User: Here are a target, a lasso peptide biosynthesis chaperone of the PqqD family from Paenibacillus, and an antibody Fv designed against it.

Target: MIAALTLDSCVRQGEEHLASDIEGEKVLLHTGTYAYYNLGDIGGDIWSRLEGAATVRQVVDALMIDYAVERPECERRVLDFLEQLREQGLIRVEA

Starting design: VH: EVQLQQSGAELVRPGALVKLSCKASGFTDTDNVMHWVKQRPEQGLELIGWINPDFGFTIYDPKFQDKASITADTSSNTAYLQLSSLTSEDTAVYYCARNFDKIVGYWGQGTTLTVSS VL: DIKMTQSPSSMSASLGESVTITCKASRDVGDRLSWYQQKPWKSPKTLIYYADSLFDGVPSRFSGSGSGQDYSLTISSLESDDTATYYCLQTEQFPYTFGSGTKLELK

Structure prediction before any mutation:
């Protein structure tokens, strides 16, 4: 049973992917499962911030600078998105 | 009451492009992931992919990555499935299905697509 | 891809009987297993999620069980309205995959 991510969870990109930009959108291929992903504009921005390890709180803080969104809603959406990336094996949680 | 209303049946020629829609209404929960599923009698049910409309984050089964494009319009609560370069293998019923509590919970009524030569 | 092997592929049963349909995954799916009912010419309807949880509005004569790779759907007190095809679905690992279905016919 994997514990849910929290604002203090530290995450980073995994190593099992190929990335490219197609028409301004970040596209990933998972090299282990061969699933194909389009991250969208905001998702691509988040993804790029995970090239190094970052806490969920740090990702939220960064998005609040660039986007007009209420913080509780941003936290919920970012947590949901990062959980989806973890479920797909695209990011990992650091200890 | 919750509802997923899909667009009407389509009859199209090979090589064409079609865009199917699925409008969600009445949902109060926040798990709004939408799946698209293809059904042919001999092939059973196949998941094409899904979208998180909050980010436009989409995932595709490799079998459909060159065939399908999934998008959403959050202002109208509508998800779309676009199918390109149609062949007779694309003749099927297509369902949208929405998450409920992290599972595929609710299903639309289906849209029949017929690709005739 | 995780392969879902459903058994039997078809069956007939009498009103009031109990039947069990099985679904075997090629890998542990961690209770990320759902069951769906599809009546002829209708869309699928959710019965069971997380292996054994009953979806809203589904009669309690439907029940799910199992863990790991082995899962079952049991339908007790069969009614004529239960004539349908039943599918399992794993959502542990993308691509999510359905079983091939079990056609149930009431005599």
């Amino acid at each position: 049973m994997i514990a849910a991510l929290t604002l203090d969870s530290c995450v980073r990109q995994g190593e099992e992917h190929l990335a490219s930009d197609i028409e301004g959108e970040k596209v990933l291929l998972h090299t282990g499962t061969y699933a194909y992903y389009n991250l969208g504009d905001i998702g691509g921005d988040i993804w790029s911030r995970l090239e190094g390890a970052a806490t969920v709180r740090q990702v939220v803080d960064a998005l609040m600078i660039d986007y007009a969104v209420e913080r509780p809603e941003c936290e919920r959406r970012v947590l949901d998105f990062l959980e989806q990336l973890r479920e797909q094996g695209l990011i990992r949680v650091e200890a | 009451e919750v509802q997923l209303q899909q667009s009407g049946a389509e009859l199209v020629r090979p090589g064409a492009l079609v865009k199917l829609s699925c409008k969600a209404s009445g949902f109060t929960d926040t798990d709004n992931v939408m799946h698209w599923v293809k059904q042919r009698p001999e092939q059973g049910l196949e998941l094409i992919g899904w979208i998180n409309p909050d980010f436009g984050f989409t995932i595709y089964d490799p079998k459909f990555q060159d065939k399908a494009s999934i998008t959403a319009d959050t202002s109208s609560n509508t998800a779309y499935l676009q199918l390109s370069s149609l062949t007779s293998e694309d003749t099927a019923v297509y369902y949208c299905a929405r998450n409920f509590d992290k599972i595929v919970g609710y299903w639309g009524q289906g849209t029949t697509l017929t690709v005739s030569s | 891809d995780i392969k879902m092997t459903q058994s039997p592929s078809s069956m007939s049963a009498s009103l009031g009987e109990s039947v069990t349909i099985t679904c075997k995954a090629s890998r542990d799916v961690g209770d990320r297993l759902s069951w769906y009912q599809q009546k002829p010419w209708k869309s699928p309807k959710t019965l069971i999620y997380y292996a054994d949880s009953l979806f809203d509005g589904v009669p309690s004569r439907f029940s799910g069980s199992g863990s790991g790779q082995d899962y079952s759907l049991t339908i007790s007190s069969l009614e004529s309205d239960d004539t349908a095809t039943y599918y399992c679905l794993q959502t542990e690992q993308f691509p999510y995959t359905f079983g091939s279905g079990t056609k149930l016919e009431l005599k």

How does the design sit?

Expert: All structures and binding changes here come from computer predictions, not measurements. H: and L: mark the antibody's heavy and light chains, unprefixed residues are the target's, and numbering is sequential along each chain rather than by an antibody scheme.

CDR-H2 makes most of the contacts. H:Thr58 and the framework residue H:Tyr60 form backbone hydrogen bonds with Asn38 and Tyr36 on a target strand. H:Phe55 and H:Phe57 lie against a largely hydrophobic patch that includes Ile42, Phe81 and Leu85. On the helical side, H:Asn52 hydrogen-bonds to Gln84 and H:Asp54 forms a salt bridge with Arg76. From the light chain, L:Arg32 pairs with Glu87 and L:Phe94 rests on Ala35.

User: Does L:R32K compromise recognition of the target?

Expert: No, predicted recognition is unaffected. This CDR-L1 arginine forms a salt bridge with Glu87, while the shorter lysine finds no lasting partner, so the bridge probably contributes little. The starting design remains the running best.

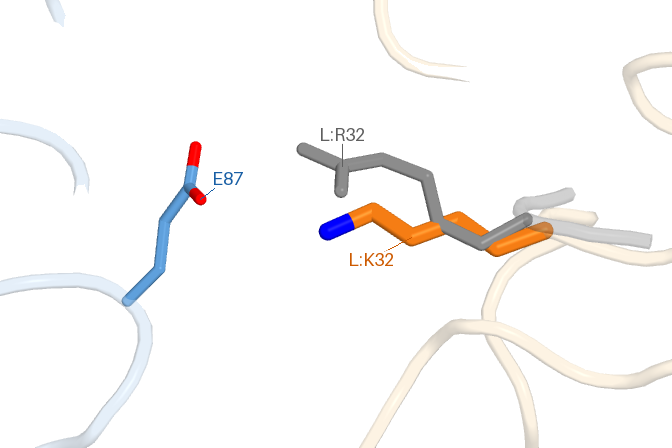
L:R32K beside Glu87, with the old side chain gray, the new one orange and target residues blue. Here and below, any dashes link polar atoms that lie close in one sampled model; the text counts only contacts that most of the models share.

User: Could H:I59V weaken the interaction?

Expert: Unlikely; it is predicted to strengthen it. In CDR-H2, isoleucine touches Tyr37 and Gln88. Valine keeps only Tyr37, and H:Trp50 now reaches Gln88, so trimming a carbon may let the neighbors settle more closely. This variant becomes the running best.

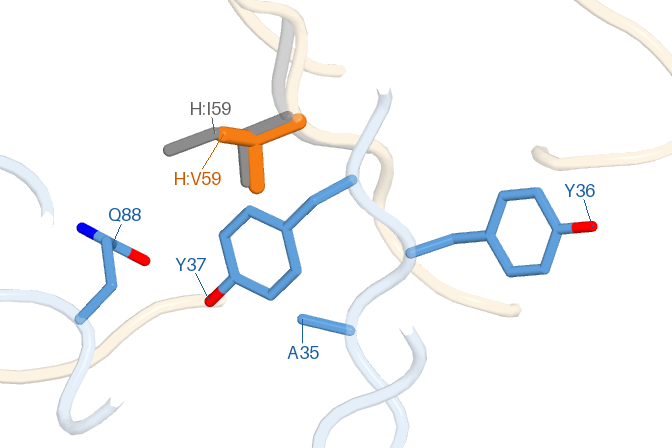
H:I59V with Ala35, Tyr36, Tyr37 and Gln88.

User: Does H:F55M give the target a stronger partner than the running best?

Expert: Yes, a stronger one in the model. The CDR-H2 phenylalanine contacts Ile42, Ile46, Arg77 and Phe81, while methionine keeps just Ile42 and Phe81. The shrinking contact doesn't explain the gain, though a flexible hydrophobic chain may fit more easily than a rigid ring. The swap is kept.

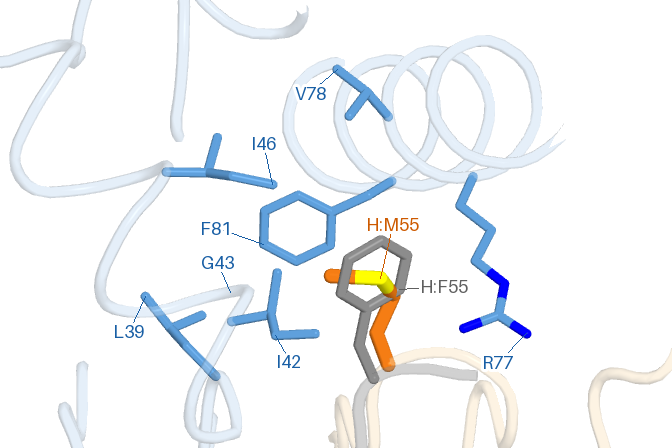
H:F55M among Leu39, Ile42, Gly43, Ile46, Arg77, Val78 and Phe81.

User: Predict the direction in which H:N52H shifts affinity.

Expert: Downward; predicted affinity drops sharply. The CDR-H2 asparagine both hydrogen-bonds to Gln84 and nestles against it, whereas histidine only grazes Asp80 and Gln84. H:Pro62 also loses a contact with Ala35. The ring apparently cannot reproduce the small amide's geometry, and H:Asn52 stays.

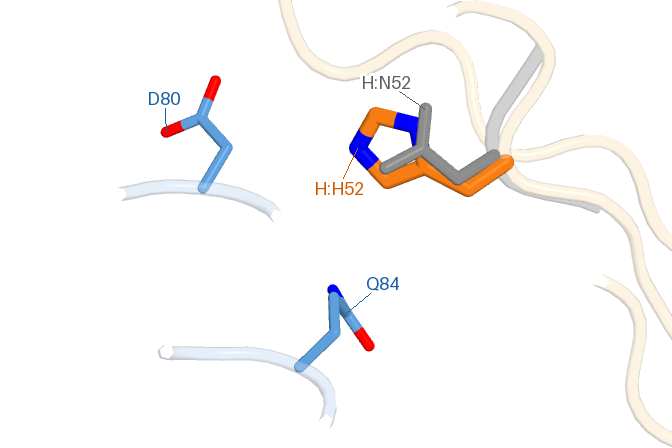
H:N52H near Asp80 and Gln84.

User: Is binding enhanced by the H:V33I variant?

Expert: Yes, predicted binding is enhanced. Valine in CDR-H1 hardly reaches Gln84, but isoleucine, one carbon longer, sits against it, plausibly filling a small gap. The swap joins H:Val59 and H:Met55 in the running best.

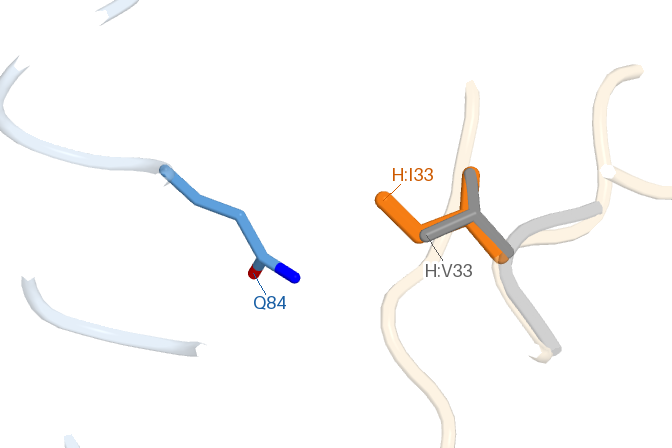
H:V33I next to Gln84.

User: Describe the change in predicted affinity from H:N52E.

Expert: Predicted affinity falls. Glutamate loses asparagine's hydrogen bond to Gln84 and holds no stable contact. L:Gln93 gains Thr33, but H:Thr30 leaves Arg76 and H:Ile33 leaves Gln84. A longer, charged side chain seems to unsettle this area, so the swap is dropped.

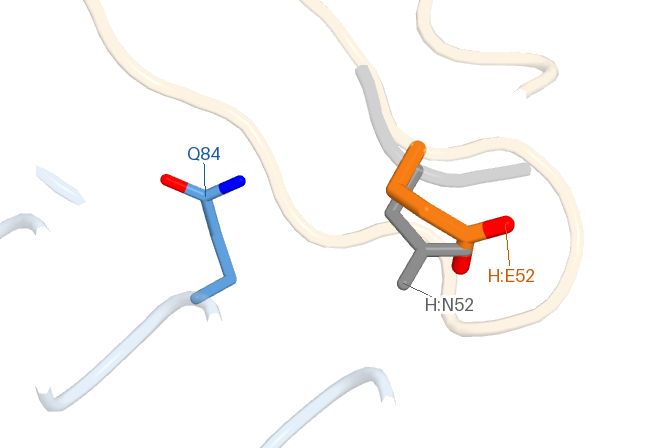
H:N52E next to Gln84.

User: Do H:G56F and L:R32Q together compromise recognition?

Expert: Yes, recognition is predicted to suffer. At CDR-H2 position 56, phenylalanine only skims Asn38, Leu39 and Gly40, as glycine does, adding bulk without packing. L:Arg32, by now only brushing Glu87, becomes a glutamine with no firm contact. These small changes don't reveal which swap is responsible, and neither is kept.

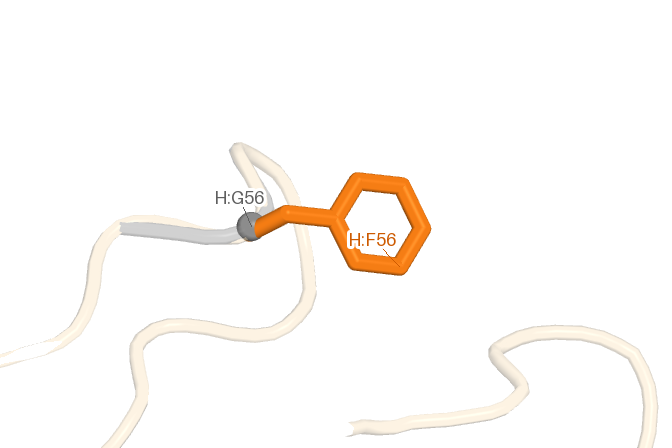
H:G56F, with no target residue close enough to be drawn.

User: Could H:M55L with H:G56H weaken the interaction?

Expert: Yes, it likely weakens it greatly. Leucine keeps Phe81 but trades methionine's Ile42 contact for Asp80 and Gln84, while histidine stays as peripheral as glycine. H:Phe57 gains Gln88, but H:Ile33 and H:Asn52 stop packing against Gln84, and H:Thr30 leaves Arg76. The loop appears to shift, though either swap could cause that. Both are discarded.

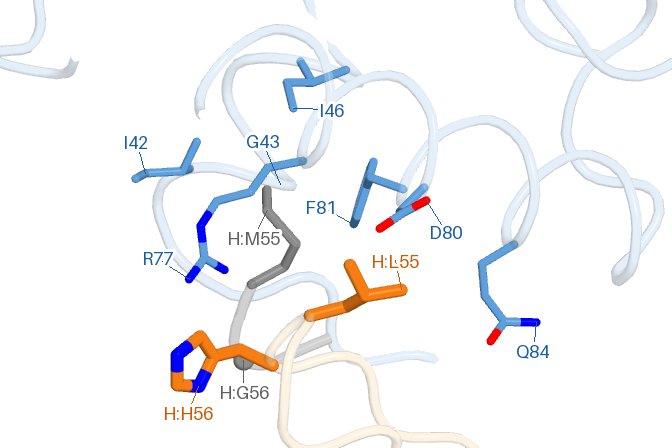
H:M55L and H:G56H with Ile42, Gly43, Ile46, Arg77, Asp80, Phe81 and Gln84.

User: Does H:I33L make a stronger partner than the running best?

Expert: No, a computationally equivalent one. Leucine has isoleucine's size but branches differently, and makes only glancing contact with Gln84. Snug packing there may therefore not be the whole reason isoleucine outperforms valine. H:Ile33 remains.

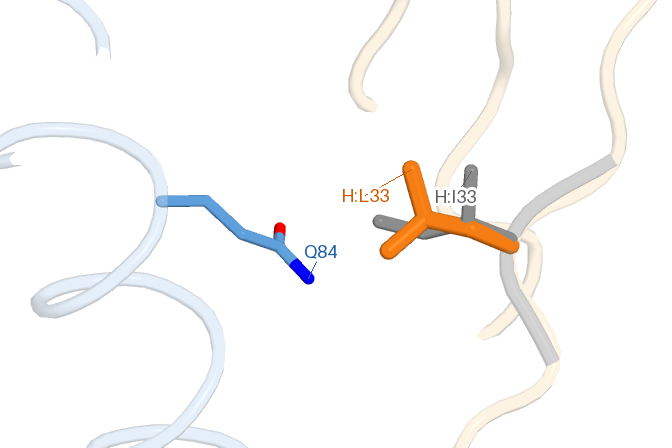
H:I33L beside Gln84.

User: Which way does H:N52L with H:V59Y shift affinity?

Expert: Downward; affinity is expected to drop steeply. Leucine cannot make the Gln84 hydrogen bond and lies against Asp80 and Phe81 instead. Tyrosine keeps valine's Tyr37 contact and adds Ala35, which H:Pro62 and L:Phe94 both lose. H:Met55 gains Arg77 and L:Phe94 gains Gln88. The missing bond and crowding near Ala35 are both plausible causes, and neither swap is retained.

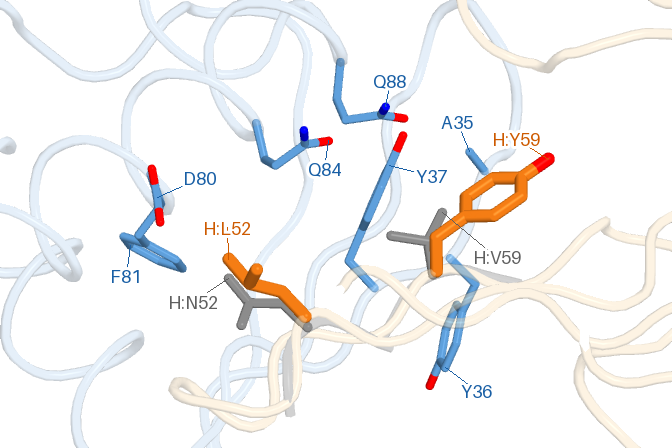
H:N52L and H:V59Y with Ala35, Tyr36, Tyr37, Asp80, Phe81, Gln84 and Gln88.

User: Is binding enhanced by H:N52D combined with H:M55F?

Expert: No, predicted binding is greatly diminished. Aspartate resembles asparagine in shape but lacks its hydrogen-bond donor, and it loses hold of Gln84. The restored phenylalanine touches Arg77 as well as Ile42 and Phe81. H:Asp54 loses its Arg76 salt bridge and Arg77 packing, and H:Ile33 leaves Gln84. Methionine has already outperformed phenylalanine, so aspartate may not bear all the blame. The running best stands.

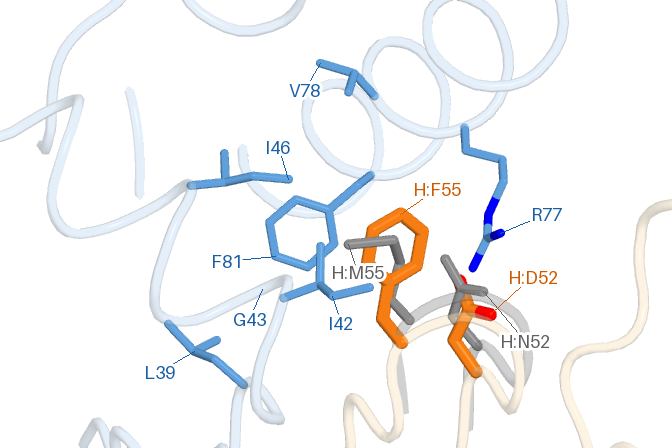
H:N52D and H:M55F with Leu39, Ile42, Gly43, Ile46, Arg77, Val78 and Phe81.

User: How does predicted affinity change with H:G56D and H:T58Q?

Expert: Predicted affinity rises. Glutamine preserves threonine's backbone hydrogen bond with Asn38 and also lays its side chain against that residue. Aspartate, like glycine, merely borders Asn38, Leu39 and Gly40. The new packing is the visible difference, but the pair doesn't separate the two effects. Both swaps enter the running best.

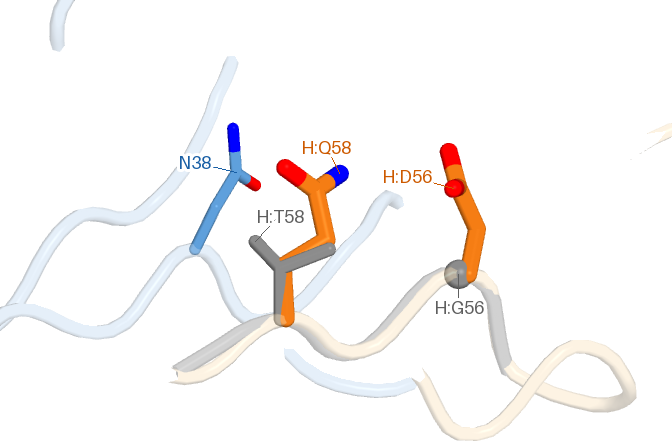
H:G56D and H:T58Q near Asn38.

User: Does H:D54F compromise recognition?

Expert: Yes, modelled recognition is compromised. This CDR-H2 aspartate, though near the like-charged Glu73, has a salt bridge with Arg76 and a backbone hydrogen bond to Arg77. Phenylalanine retains only the packing against Arg77. H:Thr30 also leaves Arg76, and H:Asp56 approaches the negative Glu25. The arginines seem to favor an acidic partner, so H:Asp54 stays.

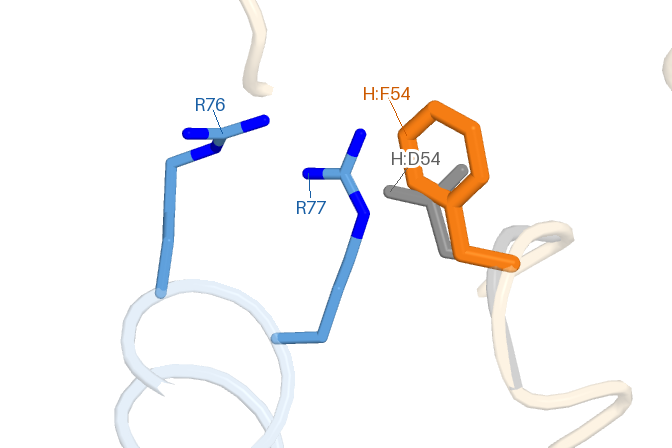
H:D54F with Arg76 and Arg77.

User: Could H:W50Y weaken the interaction?

Expert: Yes, the prediction is a weaker interaction. In CDR-H2, tryptophan's broad ring covers Gln84, whereas tyrosine hydrogen-bonds to Gln88. H:Phe57 picks up Gln84 and H:Lys102 forms a salt bridge with Asp80, but H:Asp54 loses its backbone bond to Arg77. The new polar contacts apparently don't repay what is lost, and tryptophan is retained.

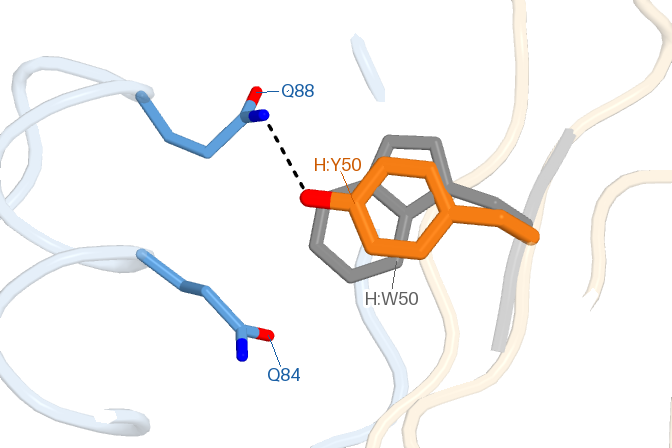
H:W50Y with Gln84 and Gln88.

User: Do H:D56R and L:F94E give a stronger partner than the running best?

Expert: No, a far weaker one is predicted. Arginine reverses the charge at position 56 while staying marginal. In CDR-L3, glutamate gives up phenylalanine's packing on Ala35 and only hovers near Thr33, Ala35, Tyr37 and Gln88. H:Phe57 gains Gln84 and Gln88, but H:Ile33 and H:Asn52 lose their Gln84 packing, and H:Thr30 loses Arg76. Either new charge could disturb the fit, and both are dropped.

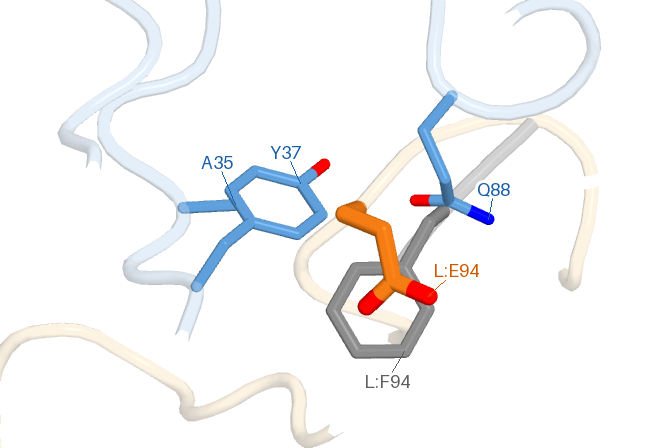
L:F94E with Ala35, Tyr37 and Gln88.

User: Predict the direction in which H:Q58S shifts affinity.

Expert: Neither direction; affinity is likely unchanged. Serine loses glutamine's packing against Asn38 but keeps the backbone hydrogen bond. That packing thus looks dispensable, which weakens it as an explanation for the earlier paired gain. H:Gln58 stays.

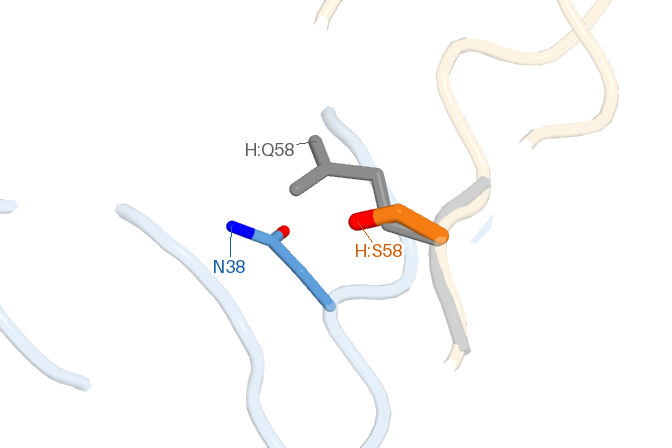
H:Q58S beside Asn38.

User: Is binding enhanced by the L:F94R variant?

Expert: No, computed binding is diminished. Arginine leaves Ala35 to lie against Gln88 and hydrogen-bond with it. As with glutamate, a charged side chain fails to keep the Ala35 contact, suggesting that this spot prefers a nonpolar partner. L:Phe94 is kept.

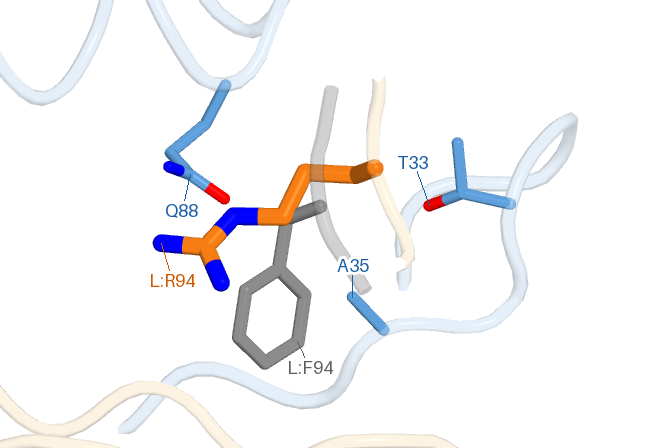
L:F94R with Thr33, Ala35 and Gln88.

User: Describe the change in predicted affinity from H:D56N with H:F57V.

Expert: Predicted affinity falls a long way, and the complex is too uncertain for its contacts to be read. In the running best, H:Asp56 is peripheral, while H:Phe57 spans Tyr37, Leu39, Phe81 and Leu85. Valine is probably too small to bridge them, although the asparagine's share is unknown. Neither swap is adopted.

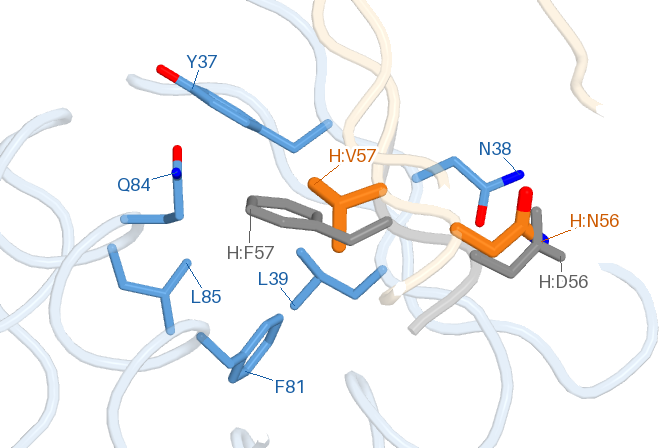
H:D56N and H:F57V with Tyr37, Asn38, Leu39, Phe81, Gln84 and Leu85.

User: Which design is best overall?

Expert: The one carrying H:V33I, H:F55M, H:G56D, H:T58Q and H:I59V. It is predicted to bind far better than the start, with a confidently modelled interface.

Final design: VH: EVQLQQSGAELVRPGALVKLSCKASGFTDTDNIMHWVKQRPEQGLELIGWINPDMDFQVYDPKFQDKASITADTSSNTAYLQLSSLTSEDTAVYYCARNFDKIVGYWGQGTTLTVSS VL: DIKMTQSPSSMSASLGESVTITCKASRDVGDRLSWYQQKPWKSPKTLIYYADSLFDGVPSRFSGSGSGQDYSLTISSLESDDTATYYCLQTEQFPYTFGSGTKLELK

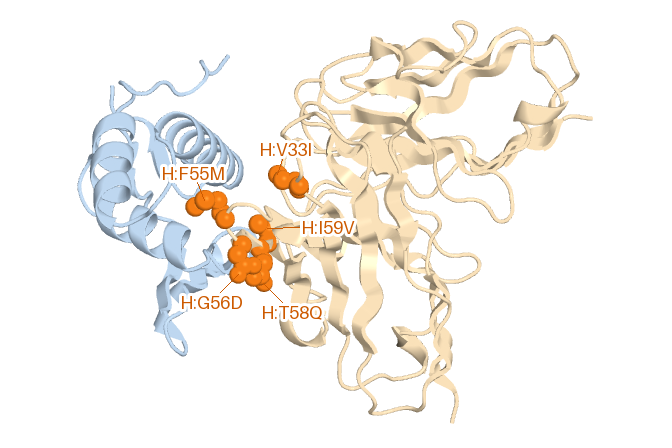
The whole final complex, with the target pale blue, the binder pale orange and side chains that differ from the start as orange spheres.

User: What does this target want from a binder?

Expert: The predictions favor a CDR-H2 that pairs with the target's strand, through backbone bonds from H:58 to Asn38 and from neighboring H:60 to Tyr36, while covering the hydrophobic patch around Phe81. That patch is best served by flexible methionine at H:55 and probably a large aromatic at H:57, with compact valine at H:59 against Tyr37.

Around Gln84, they favor asparagine at H:52, tryptophan at H:50, and isoleucine or leucine at H:33. Every variant replacing that asparagine loses its hydrogen bond and fares worse. Aspartate at H:54 suits Arg76 and Arg77, and phenylalanine at L:94 suits Ala35. There is more freedom at H:58, where serine matches glutamine, and at L:32, where lysine matches arginine.

The predictions argue against trading the packing at H:50 or L:94 for a hydrogen bond to Gln88. Bulky residues at H:56 also look unpromising, though they appear only in paired swaps, and aspartate is accommodated there.